Designing a minibinder against a TubC N-terminal docking domain-containing protein from Comamonadaceae

Target sequence: MTPESILELLWAQGFTVCLVERYRLAVSPASTLQDSQRELLRANKAAIVAALREADSIIADLLKAAMLACDHHGDNPAAREAMCADCLATPPHLRADLLAHFKQTYRGQA

Starting binder sequence: SEAEEEIEELIRRLPRSALERVLAAPSPRRFAELLFEALGLEADVISTRSGEVFDAVVRTPDGGTRLIIFRSLSAAVRRALQ

This is the structural model for those sequences.
Amino acid sequence: MTPESILELLWAQGFTVCLVERYRLAVSPASTLQDSQRELLRANKAAIVAALREADSIIADLLKAAMLACDHHGDNPAAREAMCADCLATPPHLRADLLAHFKQTYRGQA
Amino acid sequence: SEAEEEIEELIRRLPRSALERVLAAPSPRRFAELLFEALGLEADVISTRSGEVFDAVVRTPDGGTRLIIFRSLSAAVRRALQ
Repeated sequence: MTPESILELLWAQGFTVCLVERYRLAVSPASTLQDSQRELLRANKAAIVAALREADSIIADLLKAAMLACDHHGDNPAAREAMCADCLATPPHLRADLLAHFKQTYRGQA
Repeated sequence: SEAEEEIEELIRRLPRSALERVLAAPSPRRFAELLFEALGLEADVISTRSGEVFDAVVRTPDGGTRLIIFRSLSAAVRRALQ
């Protein structure tokens, strides 16, 4: 399984996976995590850490692309703030797909 | 999010036949497309690299553009039929 698919699986089951101290995975809620889910995370830890770091590294580009989308639609300042909040709330494993969507849909803007 | 809560309320108002049609969709992407069509909302449905989760960029009636995380909408449709 890809790290993105693992993150999606756990997110769909109600878990949040994040980086702690740049190298450690934290899962919330930890108390309901099953042994099979723990083993999946353990066996794929390096790949999941790399995917989460990549998701962090693209935040600035994502926000920039989102603001160009807002420019295209003539969104007011309140709508722009809401879009920023939406982007920051986007689960890490979805950020690259969202960035690609904005770039593809609003190509040639700015 | 507030936008998601508003859309969930609109889903609750959909007629049962529309909800059944949306749930009969052959794929998650078609589910999302049919749902937003039934709601009368302009939306771009976004596929993940895995192809299993769809998010949408939705233009709201108050002149904004919002992101909707699909997971909550699927559950809302199922609840509306119960």

All structures and binding outcomes described here were computed, and none was measured.

Step 1. Carrying alanine in place of Val53, the binder formed a weaker predicted interaction than the reference, meaning the best design so far, here the starting one. On the binder's second strand, valine had rested against the target's Glu8 and Trp11. Alanine offers less nonpolar surface to a tryptophan ring, which may have mattered in this early design, but the variant could not be placed on the target with confidence. Val53 was kept.

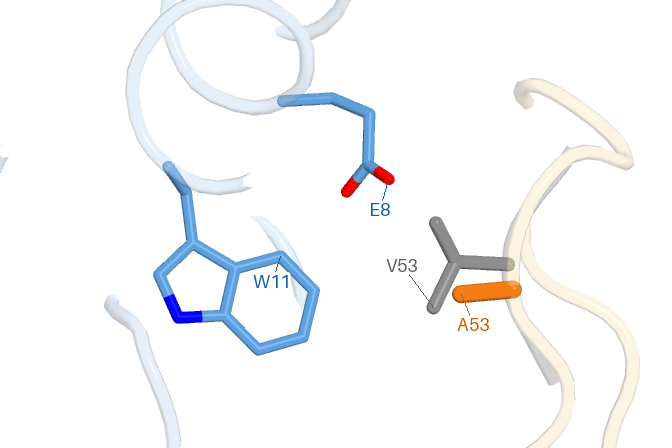
Alanine in place of Val53 near the target's Glu8 and Trp11, with the old side chain gray, the new one orange and target residues blue. Throughout, dashed lines are the polar contacts of just the one model drawn; only those that persist from model to model count as bonds in the text.

Step 2. Putting lysine in place of Asp44 and valine in place of Ile46 seemed to hurt predicted binding. Both original residues lay on the first strand, against the target's His101. One substitution reversed a charge and the other shortened a side chain, but with no reliable model of the complex, neither could be singled out. Both were dropped.

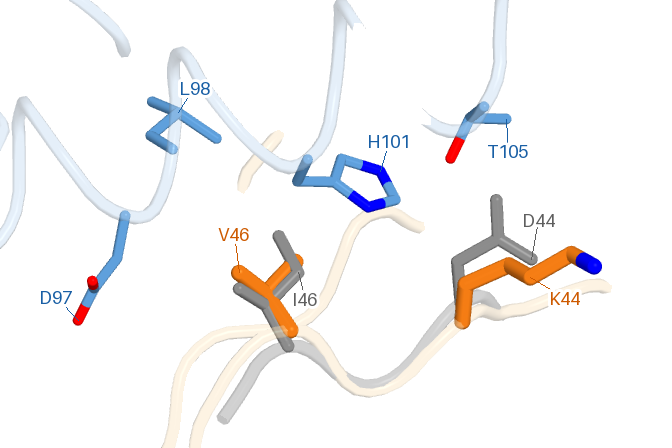
Lysine in place of Asp44 and valine in place of Ile46, near the target's Asp97, Leu98, His101 and Thr105.

Step 3. In the variant with leucine in place of Arg66, predicted recognition of the target was poorer. From the third strand, arginine had touched the target's Ala82 and formed a salt bridge with its Asp86. Leucine cannot pair with a carboxylate, a likely reason for the decline, although the variant's binding position was uncertain. Arg66 stayed.

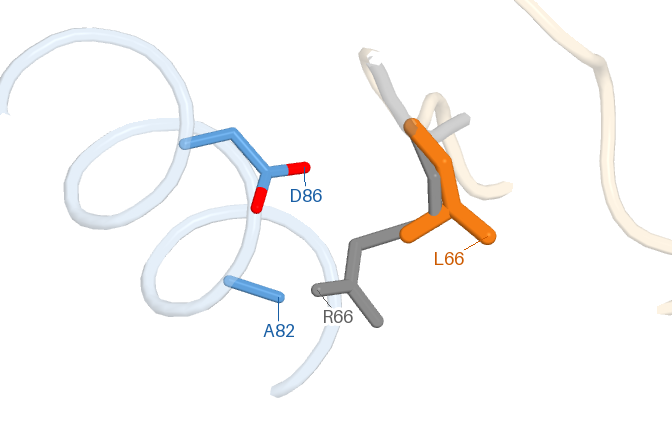
Leucine in place of Arg66, laid onto the earlier design's pose beside the target's Ala82 and Asp86.

Step 4. With leucine in place of Asp55 and isoleucine in place of Val57, the binder was predicted to interact far more strongly than the reference. On the second strand, Asp55 had only grazed the target's Leu94, and Val57 its His101 and Phe102. Now Leu55 settled against Leu94 and Leu98, and Ile57 against His101 and Phe102. The binder's Val53 also reached the target's Leu94, and its Ile69 reached Thr90. Removing a charge and adding nonpolar bulk probably suited this hydrophobic patch, though the two contributions could not be separated. This variant became the reference.

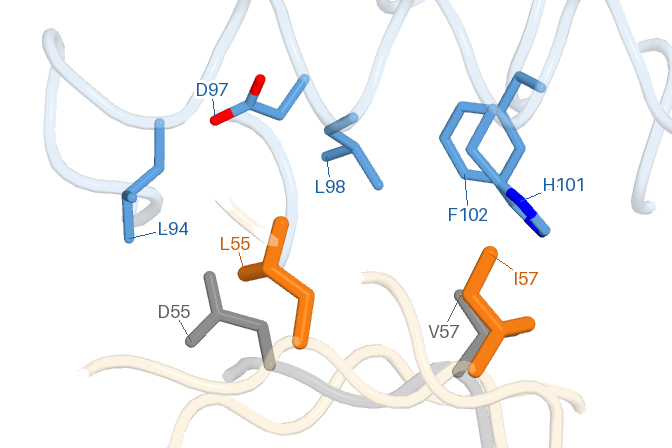
Leucine in place of Asp55 and isoleucine in place of Val57, with the target's Leu94, Leu98, His101 and Phe102.

Step 5. Threonine in place of Ile46 appeared to help in the prediction. Like isoleucine, it lay against the target's His101. Nearby, the binder's Asp44 traded its packing against His101 for a backbone hydrogen bond to that residue and a contact with Thr105. Leu55 gained contact with the target's Asp97, while Arg49 lost its links to the target's Glu4 and His93. Threonine keeps the branched shape that favors strands, and its smaller size may have let this strand settle differently. The substitution was carried forward.

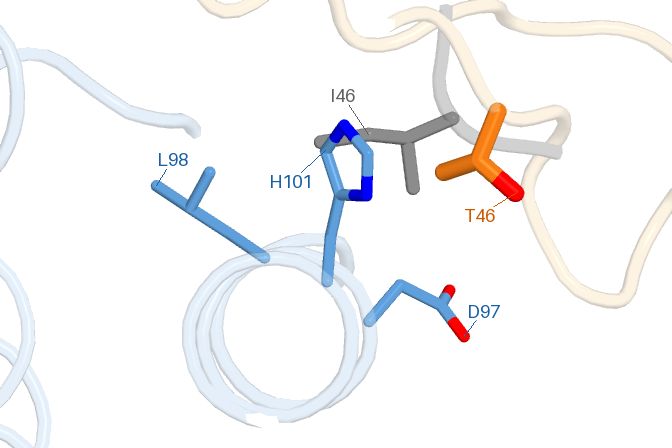
Threonine in place of Ile46, beside the target's Asp97, Leu98 and His101.

Step 6. With glutamine in place of Ser47 and aspartate in place of Ser50, modelled recognition was essentially intact. Position 47, on the first strand, had no lasting target contact in either form. In the following loop, Asp50 lacked the serine's hydrogen bond to the target's Glu8, and the binder's Thr48 lost touch with Leu94. Those contacts were apparently dispensable here, but without a gain the reference stood.

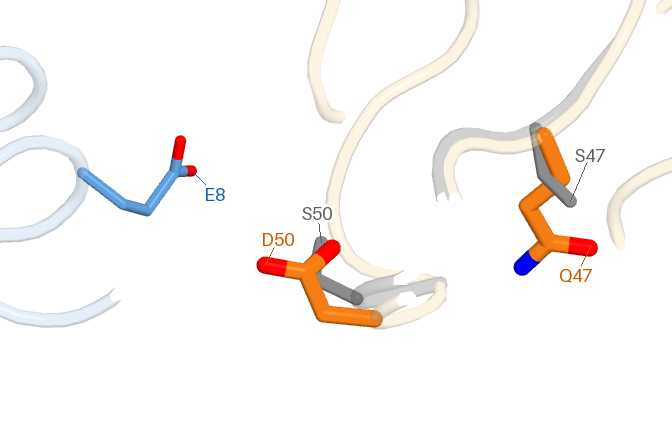
Glutamine in place of Ser47 and aspartate in place of Ser50, with the target's Glu8.

Step 7. Carrying glutamate in place of Arg49 and isoleucine in place of Leu55, the binder roughly matched the reference in predicted strength. The charge reversal in the loop removed a salt bridge to the target's Asp97. Ile55 kept leucine's contacts with Asp97 and Leu98 and added His101. Either the salt bridge contributed little or the new packing offset its loss. Neither substitution was kept.

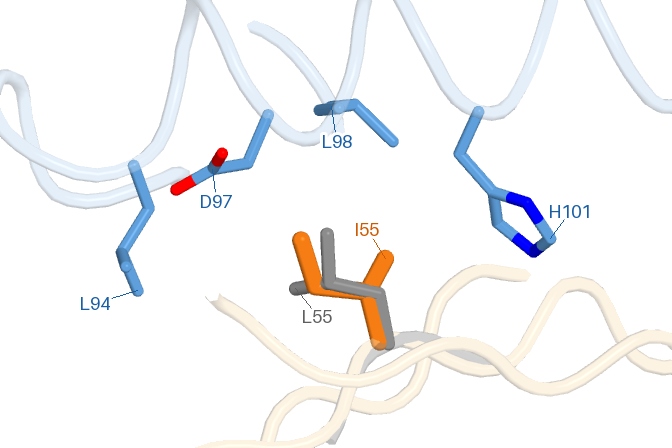
Isoleucine in place of Leu55, among the target's Leu94, Asp97, Leu98 and His101.

Step 8. Introducing glutamate in place of Asp44 and glycine in place of Val53 seemed to do little to computed binding. Glu44 preserved the charge, the backbone hydrogen bond to the target's His101 and the contact with Thr105. Glycine gave up valine's contacts with Trp11 and Leu94, while binder residues 48 to 50 made new ones with the target's Glu4 and Glu8. These, or the packing added in step 4, may explain why losing valine was tolerated here but not in step 1. The reference was unchanged.

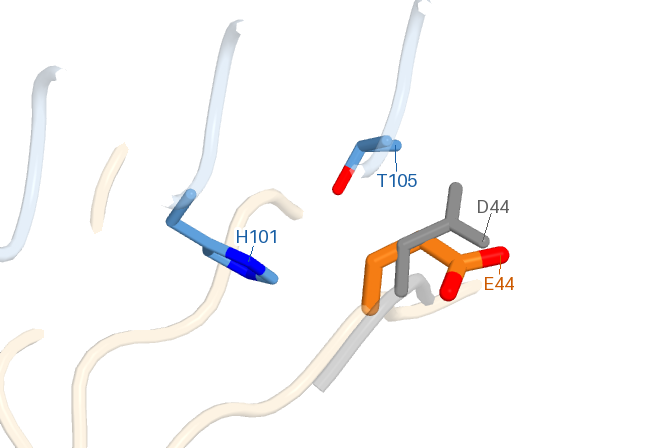
Glutamate in place of Asp44, next to the target's His101 and Thr105.

Step 9. In the variant with proline in place of Leu55 and glutamate in place of Leu67, predicted recognition was far poorer, and no dependable bound arrangement emerged. Both leucines had touched the target's Leu98, and Leu67, on the third strand, had also made a backbone hydrogen bond to its Asp86. Proline tends to disrupt strands, and glutamate would bring a negative charge near both an aspartate and a nonpolar surface. Either could have caused the decline, and both were discarded.

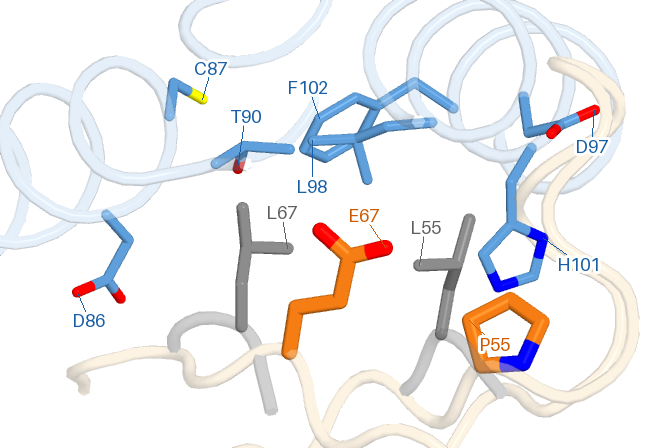
Proline in place of Leu55 and glutamate in place of Leu67, laid onto the earlier design's pose near the target's Asp86, Asp97 and Leu98.

Step 10. Given isoleucine in place of Leu55 and proline in place of Ile69, the binder made a weaker modelled interaction than the reference. Ile55 touched the target's Leu94 instead of Asp97 and Leu98. Pro69, on the third strand, kept contact with Trp11 but lost Thr90, and the binder's Asp44 let go of His101 and Thr105. Since Ile55 had been tolerated in step 7, strand distortion by proline was a plausible but unproven cause. The pair was set aside.

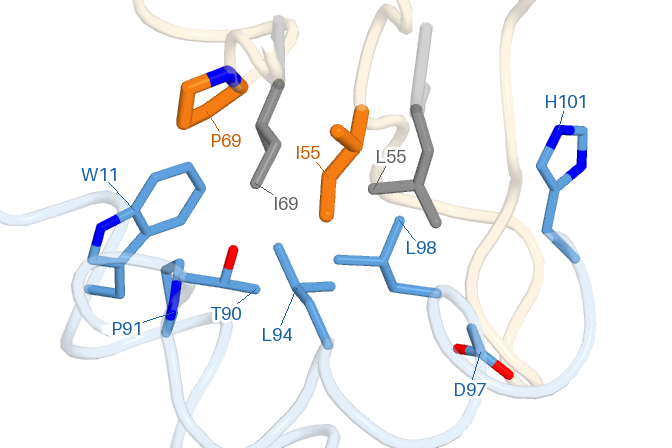
Isoleucine in place of Leu55 and proline in place of Ile69, with the target's Trp11, Thr90, Leu94 and Leu98.

Step 11. Placing asparagine in place of Leu55 and glutamine in place of Arg71 appeared to weaken predicted binding. Asparagine only skimmed the target's Asp97, Leu98 and His101, recalling the slight contact made by the original aspartate. On the third strand, Gln71 still met the target's Trp11 but, being shorter than arginine, missed Ala12. Thinner packing at either site could account for the result, and the reference was retained.

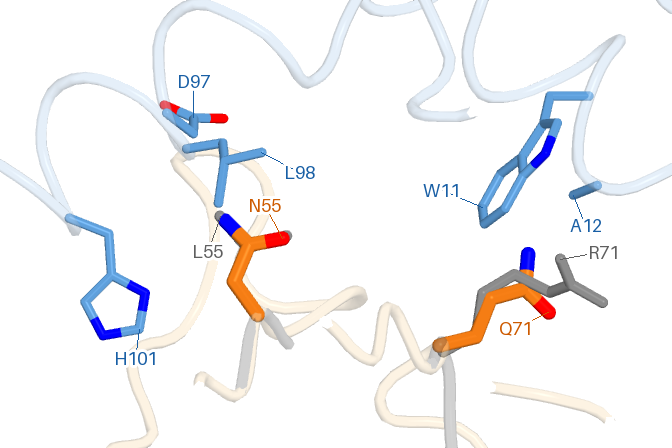
Asparagine in place of Leu55 and glutamine in place of Arg71, near the target's Trp11, Ala12, Asp97 and Leu98.

Step 12. With arginine in place of the binder's Glu4 and valine in place of its Ile68, computed recognition was better. Neither position, on the first helix and third strand respectively, made steady contact with the target before or after, and the binder's Val53 lost contact with Leu94. The contacts did not explain the gain. Both substitutions entered the reference.

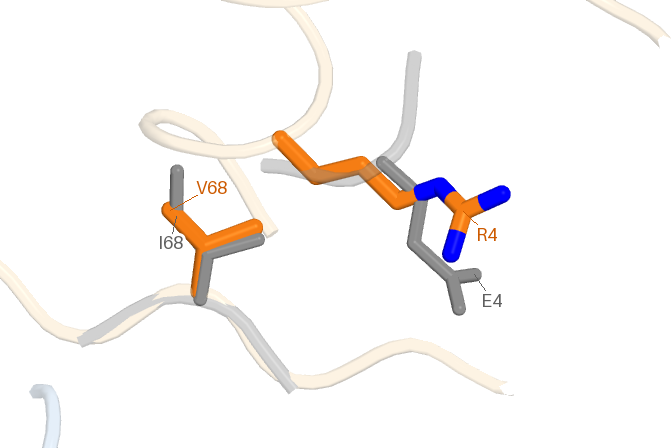
Arginine in place of the binder's Glu4 and valine in place of its Ile68, with no target residue close enough to be drawn.

Step 13. Carrying phenylalanine in place of Ser47 and isoleucine in place of Leu55, the binder fell below the reference in predicted strength. Phe47, like serine, found no stable partner on the target. Ile55 maintained the contacts with the target's Asp97 and Leu98, and the binder's Ile69 even gained Leu94. Leaving an aromatic ring without a partner may have been unfavorable, but the contacts gave no clear cause. Neither substitution was adopted.

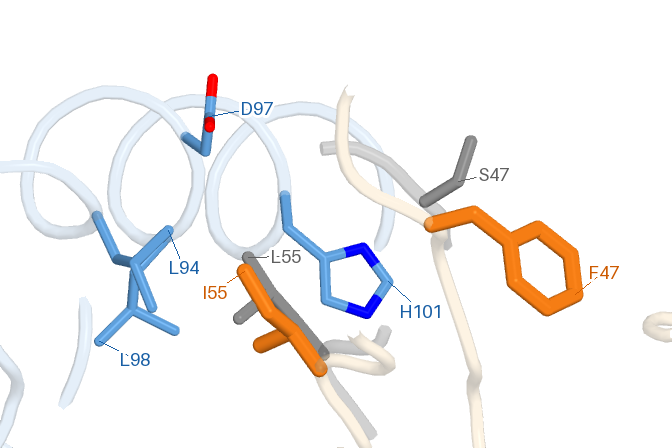
Phenylalanine in place of Ser47 and isoleucine in place of Leu55, with the target's Leu94, Asp97, Leu98 and His101.

Step 14. Arginine in place of Leu34 seemed to make little difference to the prediction. This position on the binder's third helix had no consistent target contact with either side chain, which probably explained why the added charge hardly mattered. Leu34 remained.

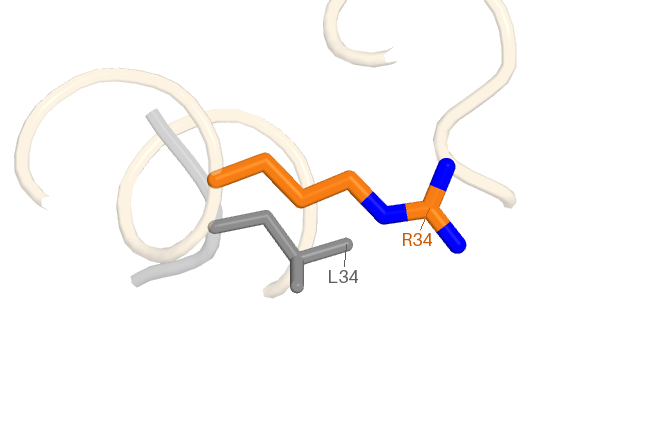
Arginine in place of Leu34, with no target residue near enough to be shown.

Step 15. In the variant with arginine in place of Ser50 and asparagine in place of Arg59, modelled recognition was poorer. Arg50 exchanged serine's hydrogen bond to the target's Glu8 for contact with Ser5. On the second strand, Asn59 still touched the target's His73 and hydrogen-bonded to it, but lost arginine's salt bridge with Asp75. The binder's Ile57 also lost contact with Thr105. Because the Glu8 bond had been dispensable in step 6, the salt bridge was the likelier cost, though it was not tested alone. The reference stood.

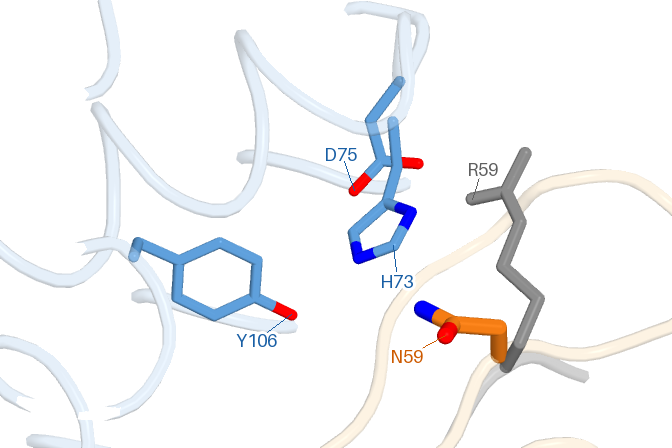
Asparagine in place of Arg59, beside the target's His73, Asp75 and Tyr106.

Step 16. With lysine in place of Ser50 and leucine in place of Ile57, the binder formed a stronger predicted interaction than the reference. Lys50 made no steady contact, so the hydrogen bond to the target's Glu8 disappeared. Leu57 kept His101 and Phe102 but not Thr105. The binder's Arg49 shifted from the target's Asp97 to Glu8, Thr48 left Leu94 and hydrogen-bonded to Asp97, and Val53 regained Leu94. The gain may have come from this rearranged loop or from leucine's fit against the rings. Both substitutions were kept.

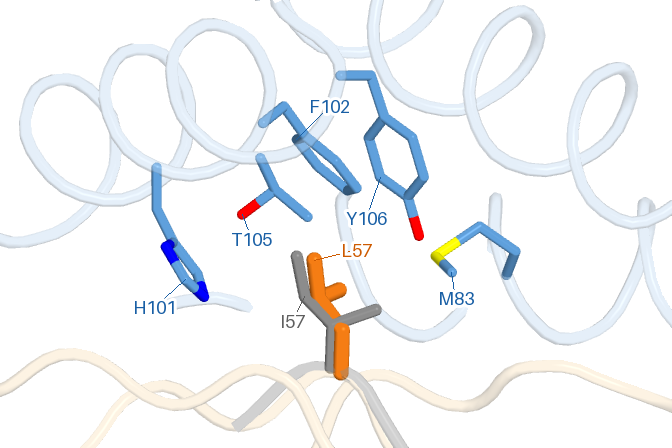
Leucine in place of Ile57, near the target's His101, Phe102 and Thr105.

The design from step 16 was the best overall, with a confidently modelled interface and far better predicted binding than the start. It carried Arg4, Thr46, Lys50, Leu55, Leu57 and Val68.

Final binder sequence: SEAREEIEELIRRLPRSALERVLAAPSPRRFAELLFEALGLEADVTSTRKGEVFLALVRTPDGGTRLVIFRSLSAAVRRALQ

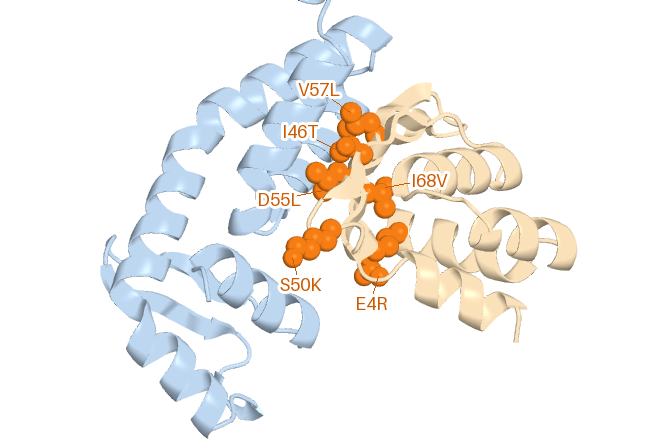
The whole final complex, with the target pale blue, the binder pale orange and side chains that differ from the start as orange spheres.

The predictions favored a binder whose three strands presented nonpolar side chains to the target's helices, with polar contacts around them. At the center, they favored leucine at binder position 55 against the target's Asp97 and Leu98, leucine or isoleucine at 57 against His101 and Phe102, and Leu67 against Cys87 and Leu98. The binder's Val53, Ile69 and Arg71 covered the target's Trp11, although valine was dispensable in one later variant.

Around this core, the favored designs had a small threonine at binder position 46 beside the target's His101, and an acidic residue at 44 whose backbone bonded to the same histidine. They kept Arg66 paired with the target's Asp86, and Arg59 reaching toward its His73. Binder loop positions 49 and 50 were more permissive.

The predictions argued against removing the charge at binder position 66. With less certainty, since these substitutions came in pairs, they also disfavored polar residues at 55, an acid at 67, lysine at 44, phenylalanine at 47, shorter replacements for Arg59 and Arg71, and proline within the contacting strands.